# Mutating a helical minibinder against zebrafish thioredoxin domain-containing protein 17

An aspartate ends the chain of our target, thioredoxin domain-containing protein 17 from Danio rerio. With the glutamate before it, it forms an acidic tail beside a patch of leucines and methionines.

Target sequence: MSKYEEVAVHGYEEFCKAVSDRKGKEIFAYFSGDKDEHGKSWCPDCVKAEPVVRAELPHLPEGTVFIYCQVGDRPYWKDSNNDFKKTLKLTGVPTLLRYGTPQKLVEEECFKADLVRMMFTED

Starting binder: NRAYRYFREAVRRFKYMLAFTRREKERFLRMLKRARALLKAEIAMYKRAGDRRRYLRYKRIKHIVFRQKVRVILELSNQ

Backbone model:
């Protein structure tokens, strides 16, 4: 059914490796606060956004990579000098990003199926 | 030049977008979608021509229109 590759990573180092392993591929990355032992993110907006993003994944172009990235715990994320904020210029979670471009949806923008679909289907 | 005219009009209308009726927002969104299509064609043309300056400029303009589309869609979903 899905014609895309999904990769789950934890933290900035694993994210960078996942990207470097897939040079030349179209990459969409979803950044979420870490999930606890029950699978629930510390970030309420991330909990709300994830089912919306996942429902739209079938609209990804064939051959696309979807990276699901848990960024770290809340203290790490609140550090303004964390690796994601420094290098990727992320301003909040959740973020859905077309990697290598400025196209992204941040926080409540990720709650809207129409916006997520627009991200996946328009370049 | 047509793509740039659509962009200029989009910037002008966006200043007052929060005051638009639902129908006006929907009409504006259609204009933004057309602007994106025109910008995409211009960007492709400049890339093929090796015109790096216009390529980069029009990519930045397309990004602005993308952000406007995001905001309009968000506003429509809150009505």
């Amino acid at each position: 059914m899905s014609k895309y590759e999904e990769v789950a990573v934890h933290g900035y180092e694993e994210f960078c490796k996942a990207v470097s392993d897939r040079k030349g591929k179209e990459i969409f990355a979803y950044f979420s606060g870490d999930k606890d032992e029950h699978g629930k993110s510390w970030c309420p907006d991330c909990v709300k956004a994830e089912p919306v993003v996942r429902a739209e994944l079938p609209h990804l172009p064939e051959g696309t990579v979807f990276i699901y990235c848990q960024v770290g715990d809340r203290p790490y994320w609140k550090d303004s000098n964390n690796d994601f904020k420094k290098t990727l210029k992320l301003t909040g979670v959740p973020t859905l990003l077309r990697y290598g471009t400025p196209q992204k949806l941040v926080e409540e923008e990720c709650f809207k199926a129409d916006l997520v679909r627009m991200m996946f289907t328009e370049d | 030049n047509r793509a740039y005219r659509y962009f200029r009009e989009a910037v002008r209308r966006f200043k007052y977008m929060l005051a638009f009726t639902r129908r006006e927002k929907e009409r504006f969104l259609r204009m933004l979608k057309r602007a994106r299509a025109l910008l995409k064609a211009e960007i492709a043309m400049y890339k093929r021509a090796g015109d790096r300056r216009r390529y980069l400029r029009y990519k930045r303009i397309k990004h602005i229109v993308f952000r406007q589309k995001v905001r309009v869609i968000l506003e429509l979903s809150n009505q």

All structures and binding effects described here were predicted by computer rather than measured in a laboratory.

The binder had 79 residues, so every residue numbered above 100 belongs to the target. Binder helix 3 lay across L105, L115, M118 and M119, while helix 2 reached the tail, E122 and D123. Each round mutated the parent sequence, meaning the best design up to that point.

## Round 1: K40R and V70T

K40, in helix 2, formed a salt bridge with D123, and V70, in helix 3, rested against L105, E109 and L115. Together, K40R and V70T yielded predicted binding equivalent to that of the parent sequence, which was retained. R40 preserved the bridge, while T70 lost L105 and F66 lost M119. Threonine is branched like valine, which may have made its polarity tolerable.

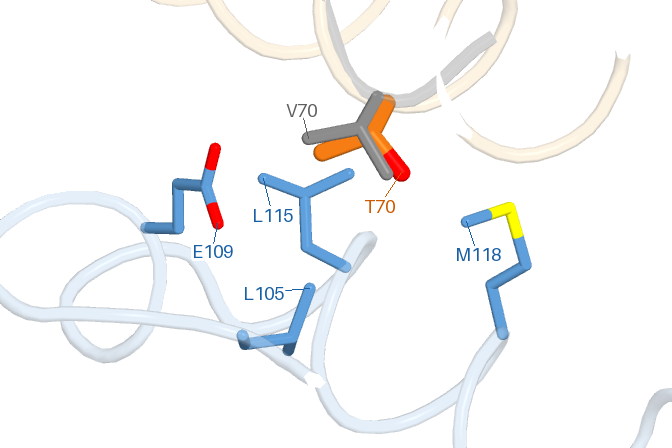
V70T beside target L105, E109, L115 and M118, with the old side chain gray, the new one orange and target residues blue. Each close-up shows one of several predicted models, with close polar atoms joined by dashes; the text counts only contacts that most of the models share.

## Round 2: R36K and L56E

R36, in helix 2, lay against E122 and paired with both tail residues, whereas L56, in helix 3, had no lasting target contact. The R36K/L56E variant was predicted to associate slightly less readily and was set aside. K36 bridged only D123, and E56 stayed off the target. Lysine's smaller charged group may span two acids less easily, although L56E could also have contributed.

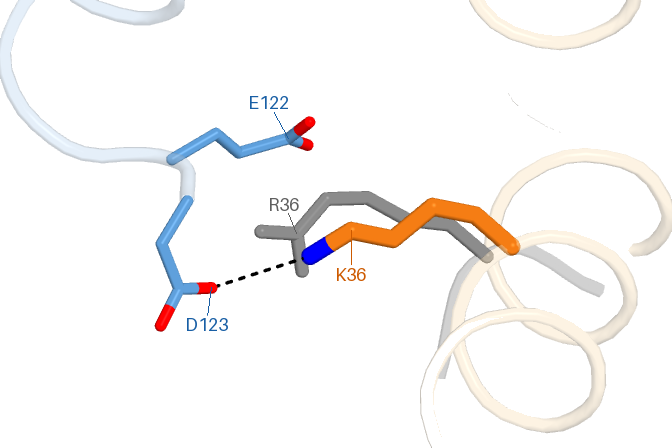
R36K beside target E122 and D123.

## Round 3: K40Y

K40Y replaced the lysine paired with D123 by a neutral aromatic residue. This form performed worse in the prediction and was discarded. Y40 leaned on D123 without a salt bridge, and binder K62 traded its hydrogen bond to the D123 backbone for one. Losing a positive charge near the acidic tail was a plausible cost.

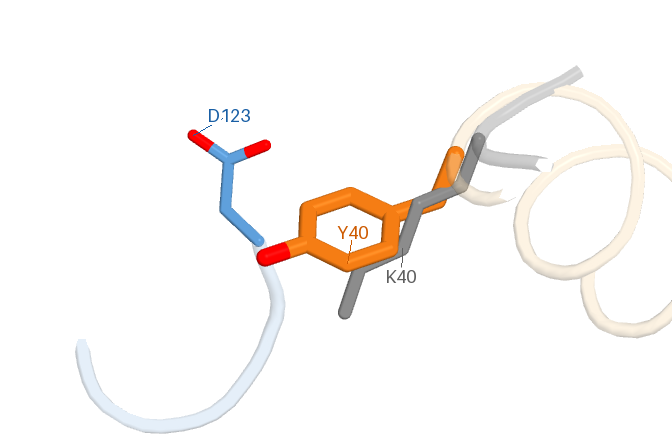
K40Y beside target D123.

## Round 4: V70N

V70N put an amide where valine had touched L105, E109 and L115. The variant was dropped, with far worse predicted binding. It could not be placed reliably on the target, so its contacts were unknown. Asparagine is more polar than threonine and lacks valine's shape, which probably made it costly to bury among leucines.

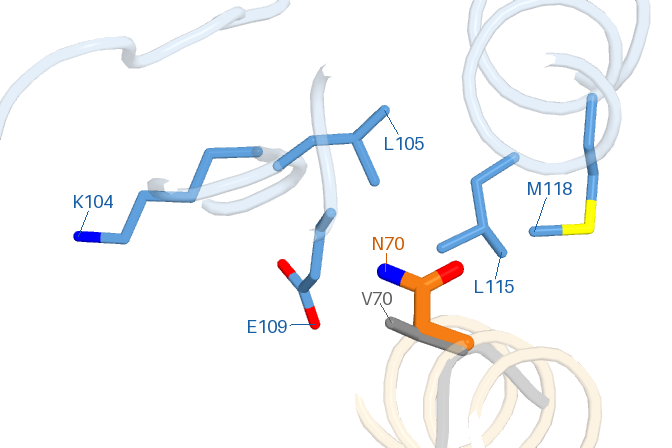
V70N with target K104, L105, E109, L115 and M118.

## Round 5: S77D and N78D

At the end of helix 3, S77 rested on K112 and N78 only grazed it. S77D and N78D yielded a looser binder in the model and were not kept. D77 gained a salt bridge to K112, and D78 made no lasting contact. At the tail, K40 and K62 lost their bonds to D123, while K69 switched from E122 to D123. That rearrangement may have outweighed the new charge pair.

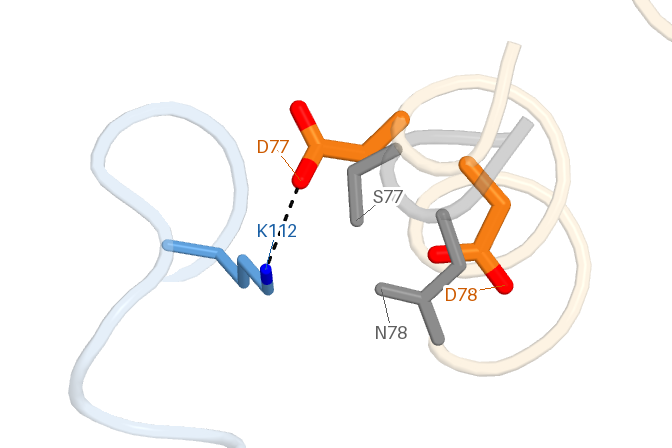
S77D and N78D beside target K112.

## Round 6: K40Y and F66Q

K40Y again removed the lysine bridging D123, while F66Q replaced a helix 3 ring that covered Q103, M118 and M119. The variant was expected to associate less readily, so the parent sequence stood. Y40 hydrogen-bonded to D123, but Q66 merely brushed M118 and E122. Because K40Y had been unfavorable alone, the cost of losing the ring could not be separated out.

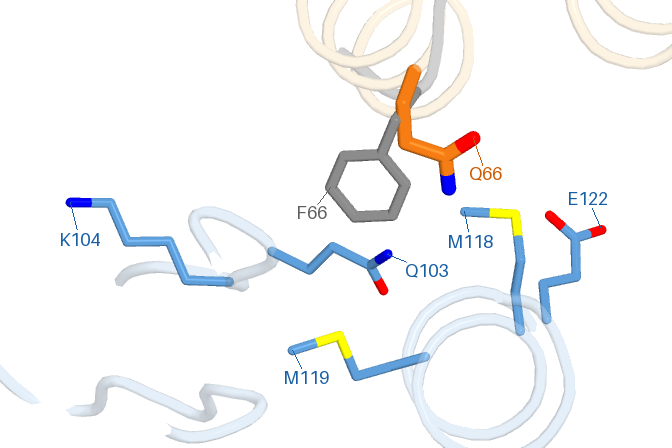
F66Q with target Q103, K104, M118, M119 and E122.

## Round 7: L74E and N78V

Late in helix 3, L74 sat against K112, which N78 touched lightly. The L74E/N78V form was computed to perform worse and was rejected. E74 paired with K112 and touched L115, but it also lay close to E108 and E109, while V78 had no stable contact. Repulsion among the glutamates was a likely cause, though neither mutation was tested alone.

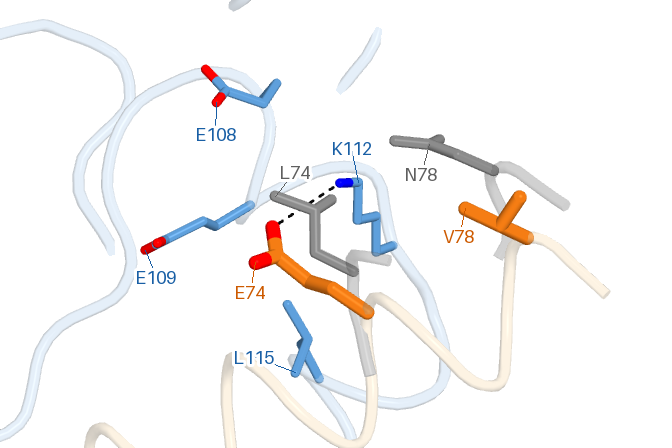
L74E and N78V with target E108, E109, K112 and L115.

## Round 8: R36Y

R36Y removed the arginine that bridged E122 and D123. The variant was kept as the new parent sequence, with slightly better predicted binding. Y36 lay against D123 and hydrogen-bonded to Q103. Tyrosine offers a broad ring with a polar tip, and here that combination apparently made up for two salt bridges, which are often worth little when exposed to water.

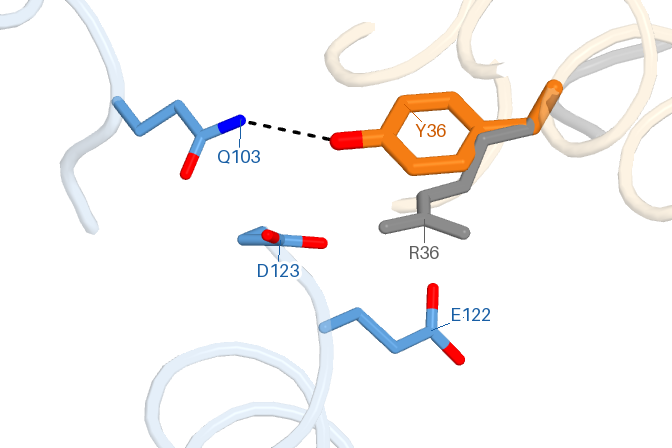
R36Y with target Q103, E122 and D123.

## Round 9: F66N and V70K

In helix 3, F66 covered Q103 and both methionines, and V70 met L105, E109 and L115. F66N and V70K yielded a far looser predicted binder and were abandoned. No dependable bound arrangement emerged. Forcing a charge among leucines while removing an aromatic ring probably disrupted the nonpolar center of the interface, but each mutation's share was unknown.

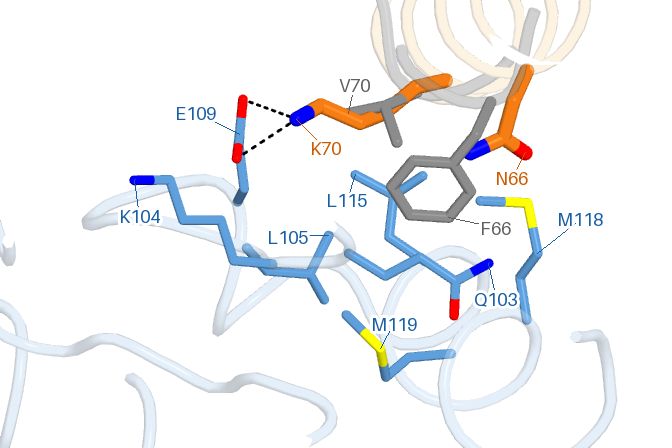
F66N and V70K with target Q103, L105, E109, L115, M118 and M119.

## Round 10: K62Y

K62, in helix 3, hydrogen-bonded to the backbone of D123. The K62Y variant was predicted to associate less readily and was not carried forward. Y62 still bonded to that backbone, but Y36 lost contact with D123 and S77 with K112, even as K40 gained contacts with D123. The lysine's charge may therefore have mattered beyond its hydrogen bond.

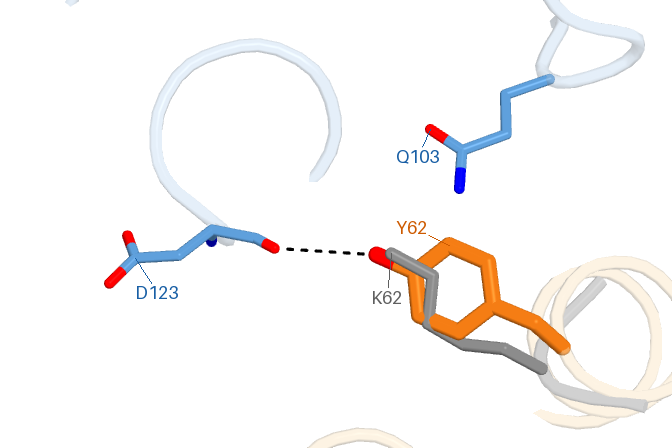
K62Y beside target Q103 and D123.

## Round 11: F66R

F66R exchanged the ring over Q103, M118 and M119 for a long, positive side chain. This form was modelled to perform on a par with the parent sequence, so F66 stayed. R66 kept Q103, left both methionines and formed a salt bridge with E122, while Y36 also shifted its contacts. The charge pair seemingly offset the lost nonpolar packing.

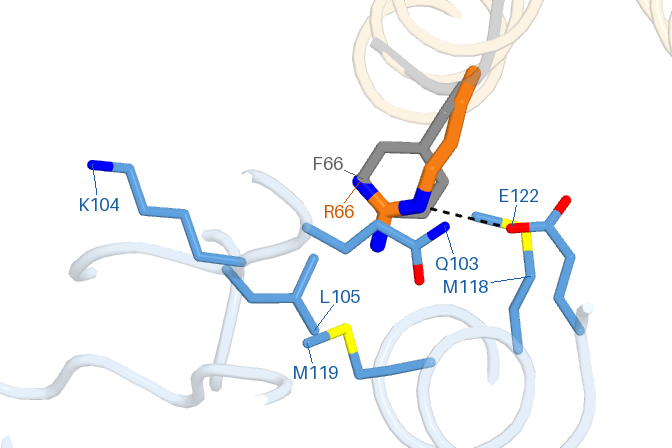
F66R with target Q103, K104, L105, M118, M119 and E122.

## Round 12: M31F

M31F changed a helix 2 residue with no persistent target contact. The prediction showed neither gain nor loss, and M31 was retained. F31 did not engage the target either. Elsewhere, K40 settled against D123 and V70 lost L105. A larger nonpolar side chain presumably offered little without a target surface to cover.

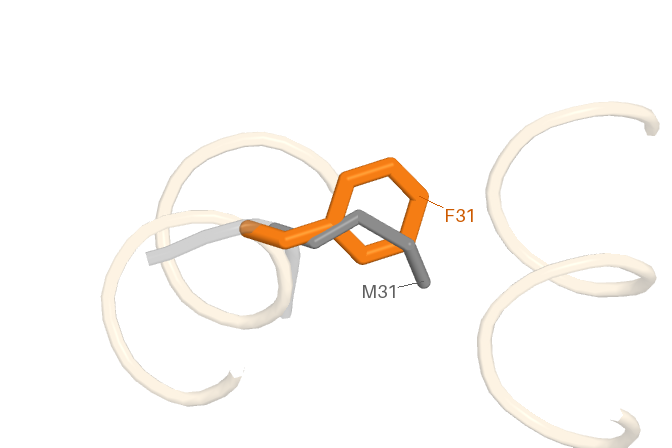
M31F, with no target residue near enough to draw.

## Round 13: L74Y

L74 touched only K112 on the target. L74Y yielded a tighter predicted binder, which became the parent sequence with R36Y still in place. Y74 spread across E108, E109, K112 and L115. Its ring probably covered the leucine and the carbon stems of the charged residues, without the repulsion that glutamate would bring to this position.

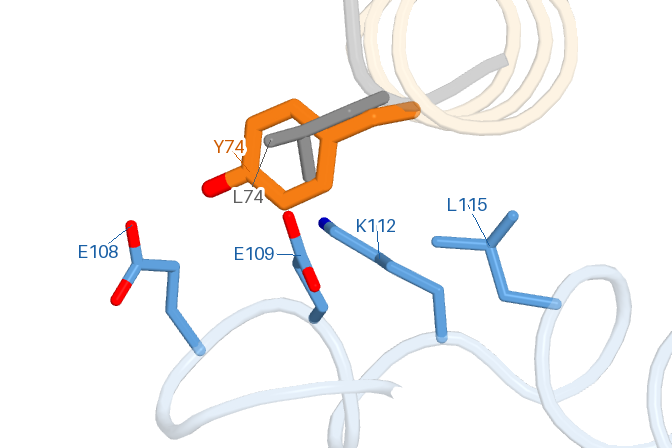
L74Y with target E108, E109, K112 and L115.

## Round 14: E42D and R71A

Neither E42 in helix 2 nor R71 in helix 3 held a steady contact with the target. The E42D/R71A variant was computed to associate slightly more readily, and both mutations entered the parent sequence. D42 and A71 also stayed clear of the target, so contacts did not explain the small gain, and neither mutation could be credited alone.

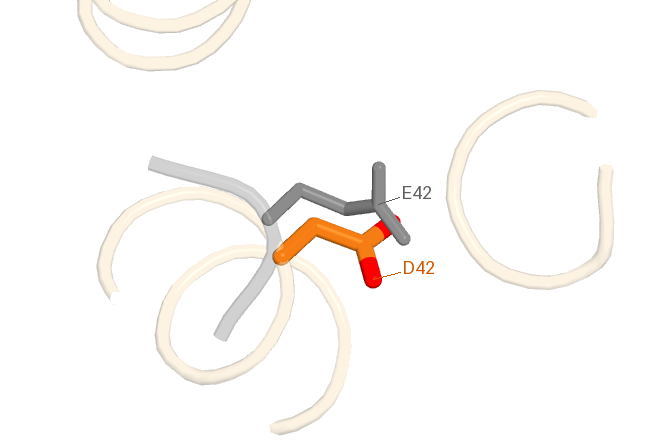
E42D, with no target residue within drawing range.

## Round 15: K33E

K33E reversed the charge of a helix 2 residue that only skimmed E122. This form performed about as well as the parent sequence in the prediction and was not adopted. E33 had no lasting contact, K40 lost its bridge to D123, and I73 lost a contact with D114. Position 33 appeared peripheral, and the K40 bridge was evidently not essential in every setting.

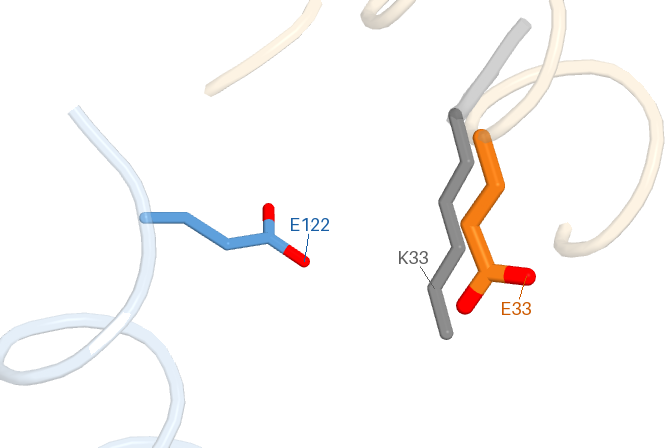
K33E beside target E122.

## Round 16: K40L and R67K

K40 lay against D123 and paired with its charge. R67, in helix 3, bridged E109 and hydrogen-bonded to the K104 backbone. The K40L/R67K variant was dropped, with slightly worse predicted binding. L40 still touched D123 but could not form a salt bridge, and K67 held neither of arginine's contacts. Either loss could have accounted for the decline.

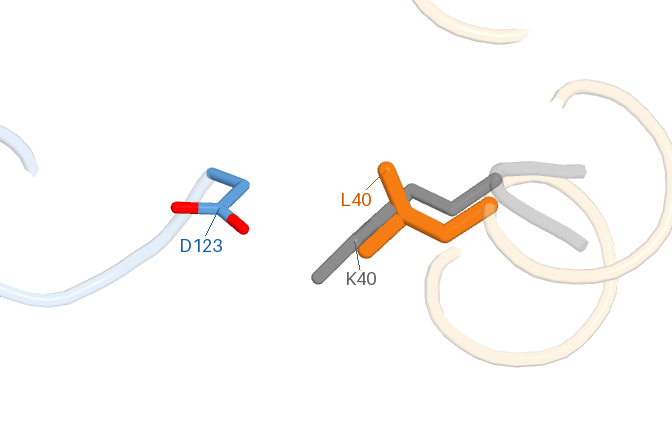
K40L beside target D123.

## The design with R36Y, E42D, R71A and L74Y

The best design came from round 14 and carried R36Y, E42D, R71A and L74Y. It was predicted to bind far better than the starting binder, and its interface was modelled with confidence.

Final binder: NRAYRYFREAVRRFKYMLAFTRREKERFLRMLKRAYALLKADIAMYKRAGDRRRYLRYKRIKHIVFRQKVAVIYELSNQ

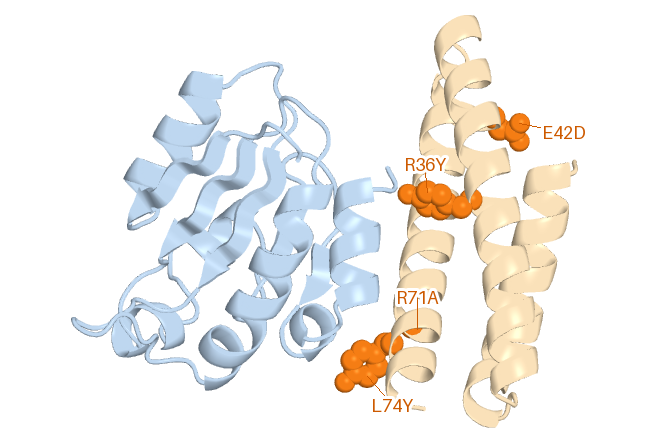
The whole final complex, with the target pale blue, the binder pale orange and the side chains that differ from the start as orange spheres.

## What this target wants from a binder

The predictions favored a nonpolar face on helix 3, with F66, V70 and I73 over the target's leucines and methionines. Position 70 suited a small, branched side chain, with threonine tolerated alongside K40R. Position 66 accepted phenylalanine or an arginine that reached E122. Tyrosine was preferred at the polar edges, plainly at position 74 and slightly at position 36.

Around this center, the favored design kept K40, K62 and K69 facing the acidic tail, and R67 reaching E109 and the K104 backbone. The predictions argued most strongly against asparagine at 70 and against F66N combined with V70K. They also disfavored tyrosine at 40 or 62, and the double mutants that placed acids at 74 or at 77 and 78, even though both gained a salt bridge to K112.